User: The target is small ribosomal subunit protein eS24 from Methanomicrobia.

Target sequence: MEIEITEERENRLLGRKEVFFRLCHQEEREKNSPSRPQARDALIKKLRCDPNLLVIDRMRTEFGKRETVGYAKIYESEDRLREIEREHIIKRNFGQGGEEEKGE

Starting antibody Fv, numbered sequentially along each chain: VH: QVQLVQSGAEVKKPGASVKVSCKASGYTFTNYYMHWVRQAPGQGLEWMGRIDPNSGGAKYAPRLQDRVTMTRDTSTSTVYMELSSLRSEDTAVYYCARSRRFMINTLDYWGQGTTVTVSS VL: DVVMTQSPLSLPVTLGQPASISCKSSQSFESDYGDLFMNWFQQRPGQSPRRLIYEADIRDSGVPDRFSGSGSGTDFTLKISRVEAEDVGVYYCMQGLVLPPTFGQGTRLEIK

Co-folded model of the target and the binder:
């Protein structure tokens, strides 16, 4: 699985980096798209970002291309993240028990 | 060249406050968090907190959060750590150390250390 | 807090011989990036700490290649292939992922 950062910009007012990315998944064993935990791992490895400051806002698989496009945010602090970020995004990224999401 | 130069040694009485400075040079000051780590005589390393020099926001170790304040002055590229209500167990060498903002903390450069002695 | 446990705490070594220091974390991080936040520091007598290794196995600039890091999950190791007199000091591991960053207790390396 290969990751590309397509755009990266800093939002100083909200205290975060806003990152647009593409995941290319050319493996033919299964047609499943990358899970949110897999996408998080790829982003952390690519950016060396603090995993506790990273949220994936949304991602969508472009089925015919074996590609997933997404939007992520990296906050300057956990306090800033909890202050600004929406609760359901926090839960999807840091949910109790660390449950893996499949097929997104 | 990256340098972190700290203020000189301090001798304080119990109950007083101390303010240690850390002046950064050789890099873009606002791109790096500044951490403070202390070391009591013969002891290991204890993290005290970190400040984001861009926002001025800080996160403190829970054990110290009621007594420690970190501030910065972007015009002089200087971070300050103030510890109040000093006790003898606060006798230590105090270090500043940086890590890249938004990234996993690695503490890649350290200041020379500032000895603070608290004695009656 | 994540507890980092070093062993041994005291390591007398004959000059020219290998040395090995273990660091175990109380917590395993559940991803392929679990090694990225493991760091090793050297503190020579009377000096501030100096980063030796980051991302578990990458030597910092200017660090001799006799130093190497390895490990994954909860178990990490710093090795010195041939100890030299200048290697005397205290070695610390640190996890930098979860605030607060936490250090091992330190391993004092001495020439015997």

Advisor: All structures and binding effects here are a prediction model's presumably sensible guesses, not measurements.

User: Heavy Ile104 in CDR-H3 forms a backbone-to-backbone hydrogen bond with target Arg48. What does I104T do?

Advisor: Computed binding goes down sharply, and the variant has no reliable placement on the target. Threonine offers the same backbone, so the larger, nonpolar isoleucine side chain probably helps hold the loop in position.

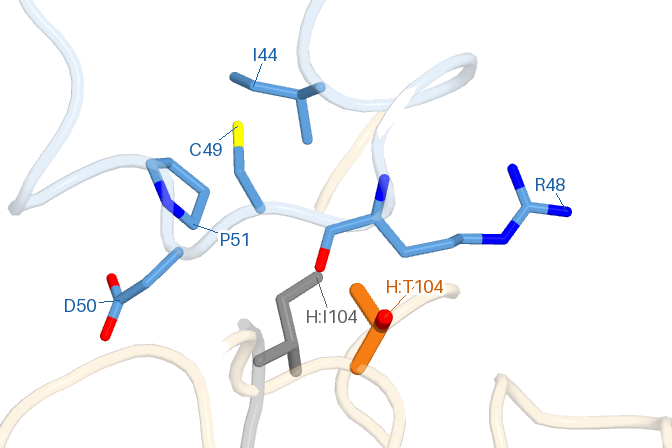
Heavy I104T near target Arg48 and Asp50, with the old side chain gray, the new one orange and target residues blue. These views use one predicted model apiece and draw its polar contacts as dashes; some don't hold up in repeat predictions, and the text doesn't count them.

User: Light Tyr33 in CDR-L1 rests against target Asp41, Ile44 and Pro51. How about Y33R?

Advisor: This variant is expected to be a much weaker binder. Its docking is uncertain. Arginine could in principle pair with Asp41, but this helical patch seems to need the broad face of a ring.

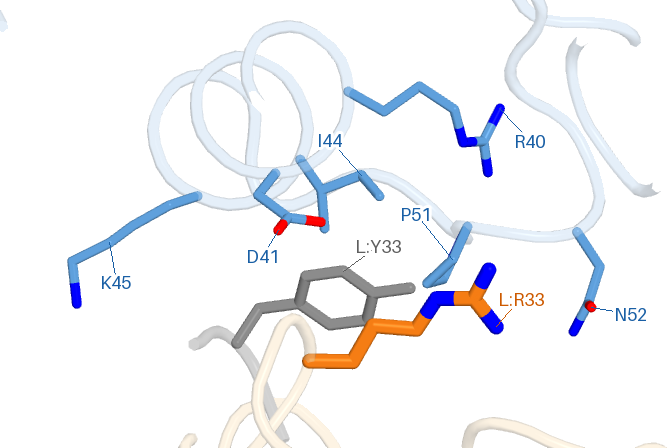
Light Y33R beside target Asp41, Ile44 and Pro51.

User: And heavy N31R? Asn31, in CDR-H1, has no consistent contact with the target.

Advisor: Computed binding falls steeply. No dependable complex emerges, and the contacts do not explain the loss.

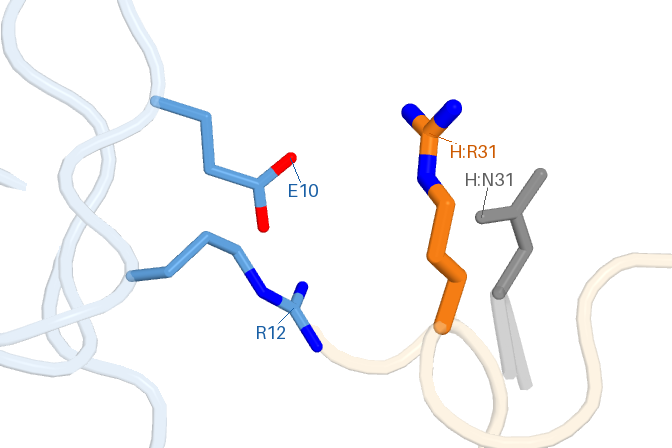
Heavy N31R with target Glu10 and Arg12.

User: Light Leu97 in CDR-L3 lies against target Pro51. What happens with L97F?

Advisor: A far weaker binder is expected. The new contacts are unclear, but a rigid phenyl ring may fit poorly where leucine meets the proline.

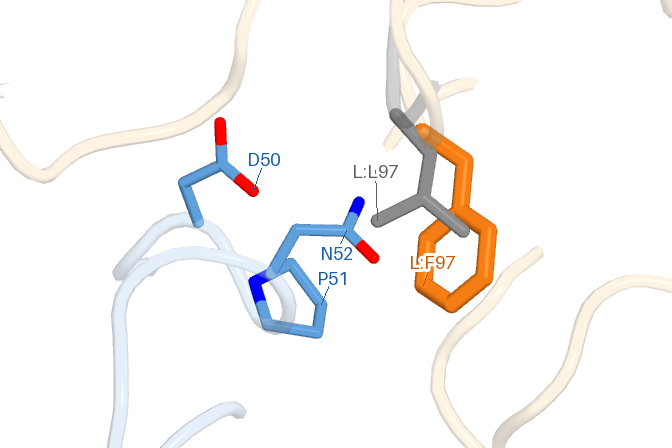
Light L97F near target Asp50, Pro51 and Asn52.

User: Heavy Phe102 in CDR-H3 nestles among target Arg16, Lys17, Ile74, Tyr75 and Glu76, and shares a backbone hydrogen bond with target Asp50. What about F102V?

Advisor: Computed binding drops a long way, with no trustworthy arrangement of the complex. Valine is probably too short to cover the strand residues that the ring spans.

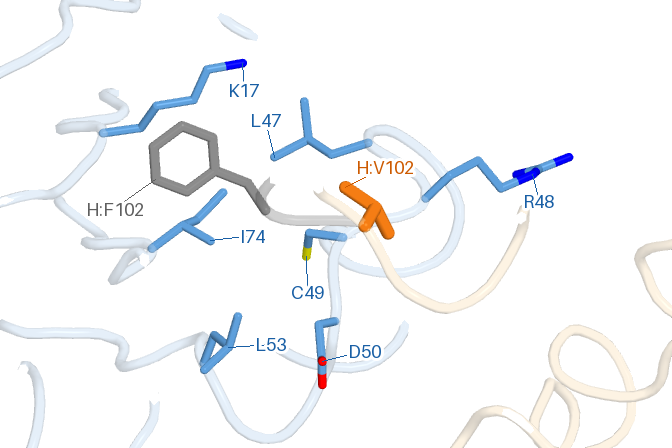
Heavy F102V among target Lys17, Asp50 and Ile74.

User: Back at light Leu97, against target Pro51, how does L97N fare?

Advisor: It is expected to bind much more weakly, and its position is unresolved. Asparagine is close to leucine in size, but its polar amide is likely a poor partner for proline's hydrocarbon ring.

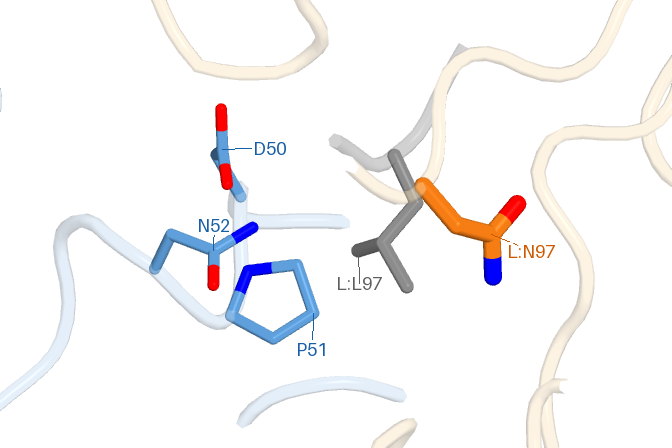
Light L97N beside target Pro51 and its neighbors.

User: Heavy Arg50 in CDR-H2 only grazes target Glu76. What comes of R50S?

Advisor: Computed binding goes far down, leaving no clear binding mode. Arginine may attract Glu76 from a distance or brace the neighboring antibody loops, and a small, neutral serine would struggle to do either.

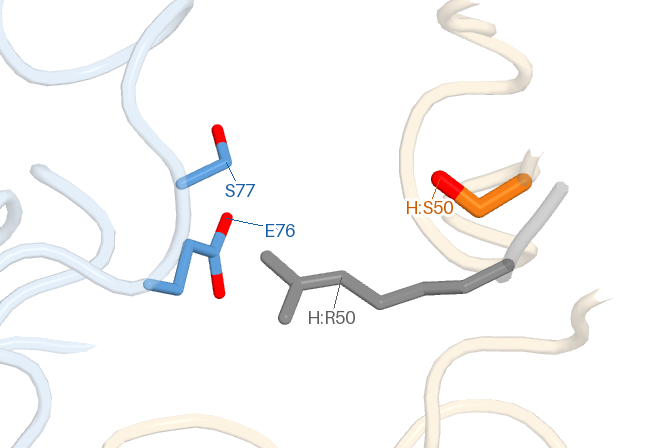
Heavy R50S near target Glu76 and Ser77.

User: Heavy Asp52, also in CDR-H2, sits close to target Glu76, and both are negative. What does D52Y give?

Advisor: The prediction is a much weaker binder. The complex is too uncertain to read contacts from. Any relief from charge repulsion may be outweighed by the ring's bulk, or by losing an acid that helps organize the antibody's own loops.

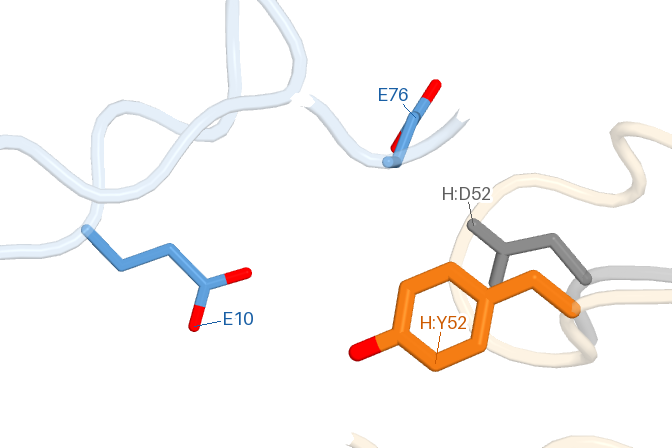
Heavy D52Y with target Glu10 and Glu76.

User: Light Leu36 in CDR-L1 leans on target Lys45 and Arg48. How about L36D?

Advisor: Computed binding declines heavily, and no convincing docking remains. Although both target residues are positive, leucine probably uses their hydrocarbon stems, which a short, charged aspartate would cover poorly.

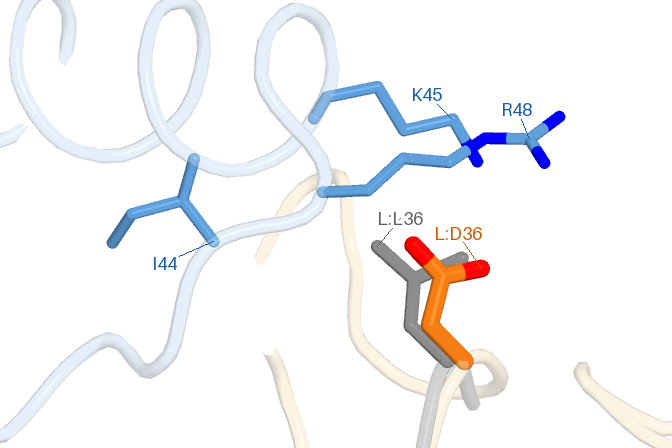
Light L36D beside target Ile44, Lys45 and Arg48.

User: What if light Leu97, the partner of target Pro51, gets the swap L97I?

Advisor: That too is expected to be a far weaker binder, with no settled placement. Isoleucine keeps the size and hydrophobicity but branches earlier. Together with phenylalanine and asparagine, it suggests that leucine's particular shape matters.

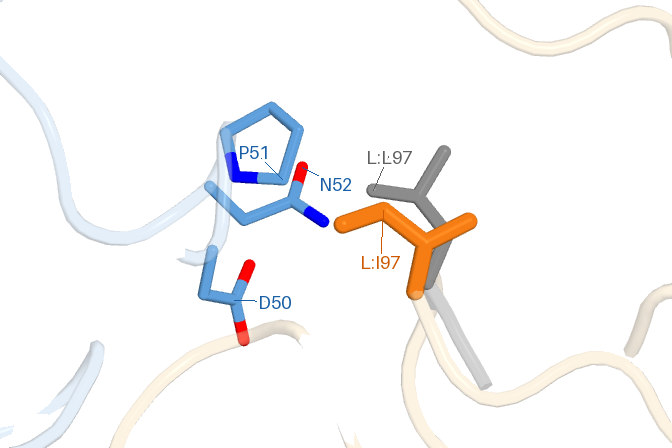
Light L97I near target Asp50, Pro51 and Asn52.

User: Light Asp32 in CDR-L1 lies near another acid, target Asp41. What does D32K do?

Advisor: Computed binding goes up, and this variant becomes the working design. Light Lys32 forms a salt bridge with target Asp41 and lies against both it and target Lys45. Turning repulsion into attraction is the likely reason, perhaps helped by lysine's longer reach.

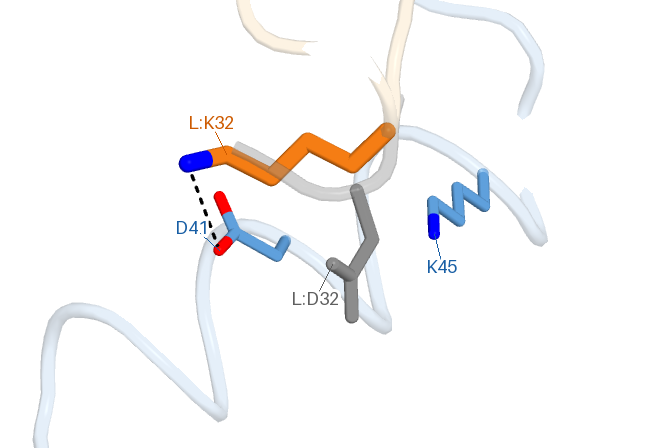
Light D32K beside target Asp41 and Lys45.

User: With that carried forward, what about heavy M103L? Met103, in CDR-H3, presses against target Arg48.

Advisor: Computed binding is far below the working design's. The variant cannot be placed with confidence. Methionine's flexible, unbranched chain may follow the arginine in a way that leucine cannot.

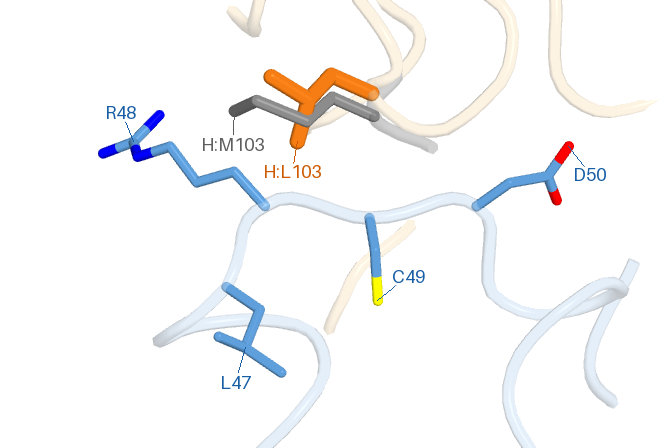
Heavy M103L near target Leu47, Arg48 and Cys49.

User: Heavy Thr30 in CDR-H1 just brushes target Arg12. How does T30E do?

Advisor: Computed binding is essentially unchanged, so the working design keeps threonine. Glutamate also makes only glancing contact with Arg12, probably too little for the opposite charges to matter.

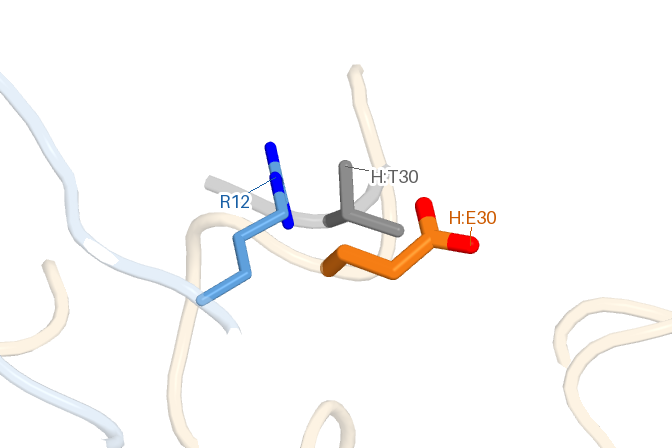
Heavy T30E with target Arg12.

User: In the working design, heavy Phe102 keeps its earlier contacts and also touches target Glu10. What about F102Y?

Advisor: A much weaker binder is expected, with no reliable geometry for the complex. Tyrosine adds only a hydroxyl, so the site may have little tolerance for extra length or polarity.

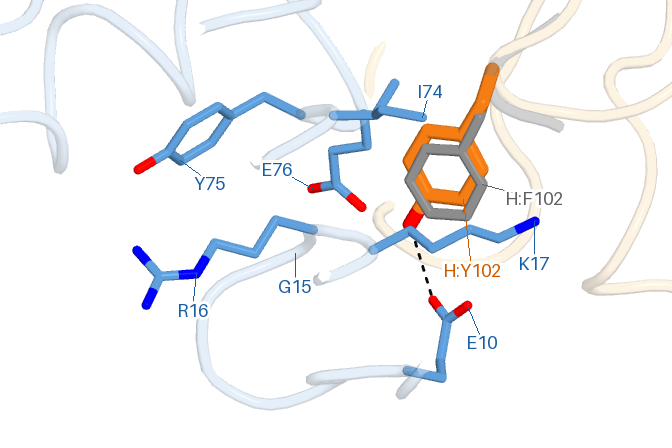
Heavy F102Y among target Glu10, Arg16, Lys17, Ile74 and Tyr75.

User: Returning to heavy Asp52, near the like charge of target Glu76, what does D52E do?

Advisor: This variant is expected to be a stronger binder, and the swap joins the working design. Heavy Glu52 now rests against Glu76, although their charges remain close. The extra methylene may add enough contact to offset the repulsion, while keeping the acid and avoiding tyrosine's bulk.

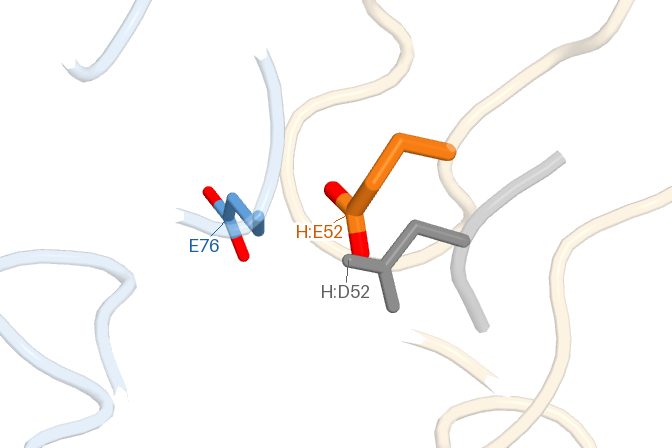
Heavy D52E beside target Glu76.

User: With heavy Glu52 in place, heavy Phe102 still contacts target Glu10, Arg16, Lys17 and Ile74 through Glu76. How does F102Y fare here?

Advisor: Computed binding again goes down sharply. This time the contacts are readable: tyrosine keeps the packing and the backbone bond to target Asp50, and adds a hydrogen bond to Glu10. They do not explain the loss, though taking the hydroxyl out of water may cost more than the new bond returns.

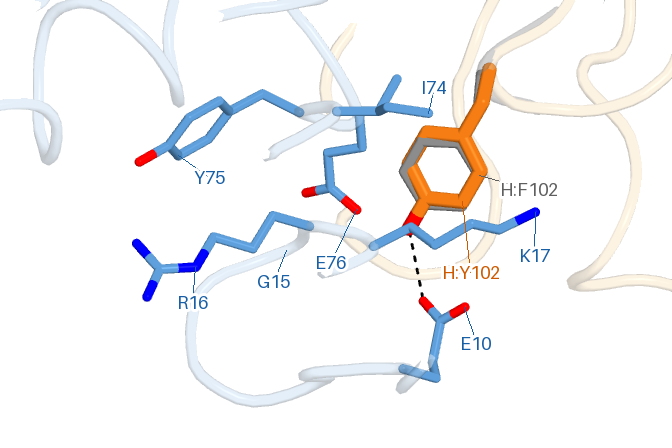
Heavy F102Y with target Glu10, Arg16, Lys17 and Ile74 through Glu76.

User: Which design comes out best overall?

Advisor: The one carrying light D32K + heavy D52E. It is expected to be a far stronger binder than the starting antibody, and its interface is predicted with moderate confidence.

Final sequence: VH: QVQLVQSGAEVKKPGASVKVSCKASGYTFTNYYMHWVRQAPGQGLEWMGRIEPNSGGAKYAPRLQDRVTMTRDTSTSTVYMELSSLRSEDTAVYYCARSRRFMINTLDYWGQGTTVTVSS VL: DVVMTQSPLSLPVTLGQPASISCKSSQSFESKYGDLFMNWFQQRPGQSPRRLIYEADIRDSGVPDRFSGSGSGTDFTLKISRVEAEDVGVYYCMQGLVLPPTFGQGTRLEIK

In this complex, light Lys32 still touches target Asp41, but their salt bridge is absent, so that bond is uncertain. Heavy Lys59 gains a salt bridge with target Glu78, while the starting hydrogen bond between heavy Asn54 and target Arg12 no longer appears.

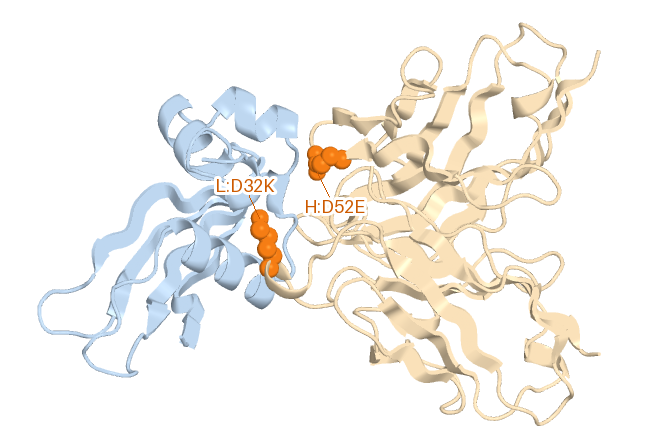
The whole final complex, with the target pale blue, the antibody pale orange, and the side chains from light D32K + heavy D52E as orange spheres.

User: What does this target want from a binder?

Advisor: The predictions favor closely fitted, largely nonpolar side chains at the core. In CDR-H3, that means heavy Phe102 against the target's strands, with heavy Met103 and Ile104 along the loop at target Arg48. On the light chain, they favor aromatic Tyr33 on the helical patch, Leu36 against target Lys45 and Arg48, and Leu97 on target Pro51.

Around that core, they favor a long positive side chain at light position 32, facing target Asp41, and glutamate at heavy position 52, with heavy Arg50 retained. Heavy Arg101 forms salt bridges with target Glu10 and Glu76, light Glu55 pairs with target Arg48, and heavy Tyr33 bonds to the backbone of target Glu76, though no variant tests these three.

The predictions argue against shrinking, reshaping or adding polarity to the core, where even conservative swaps sharply lower computed binding. They also disfavor arginine at heavy position 31 and tyrosine at heavy position 52. Matching a target charge looks most useful where it replaces a repulsion without giving up existing packing.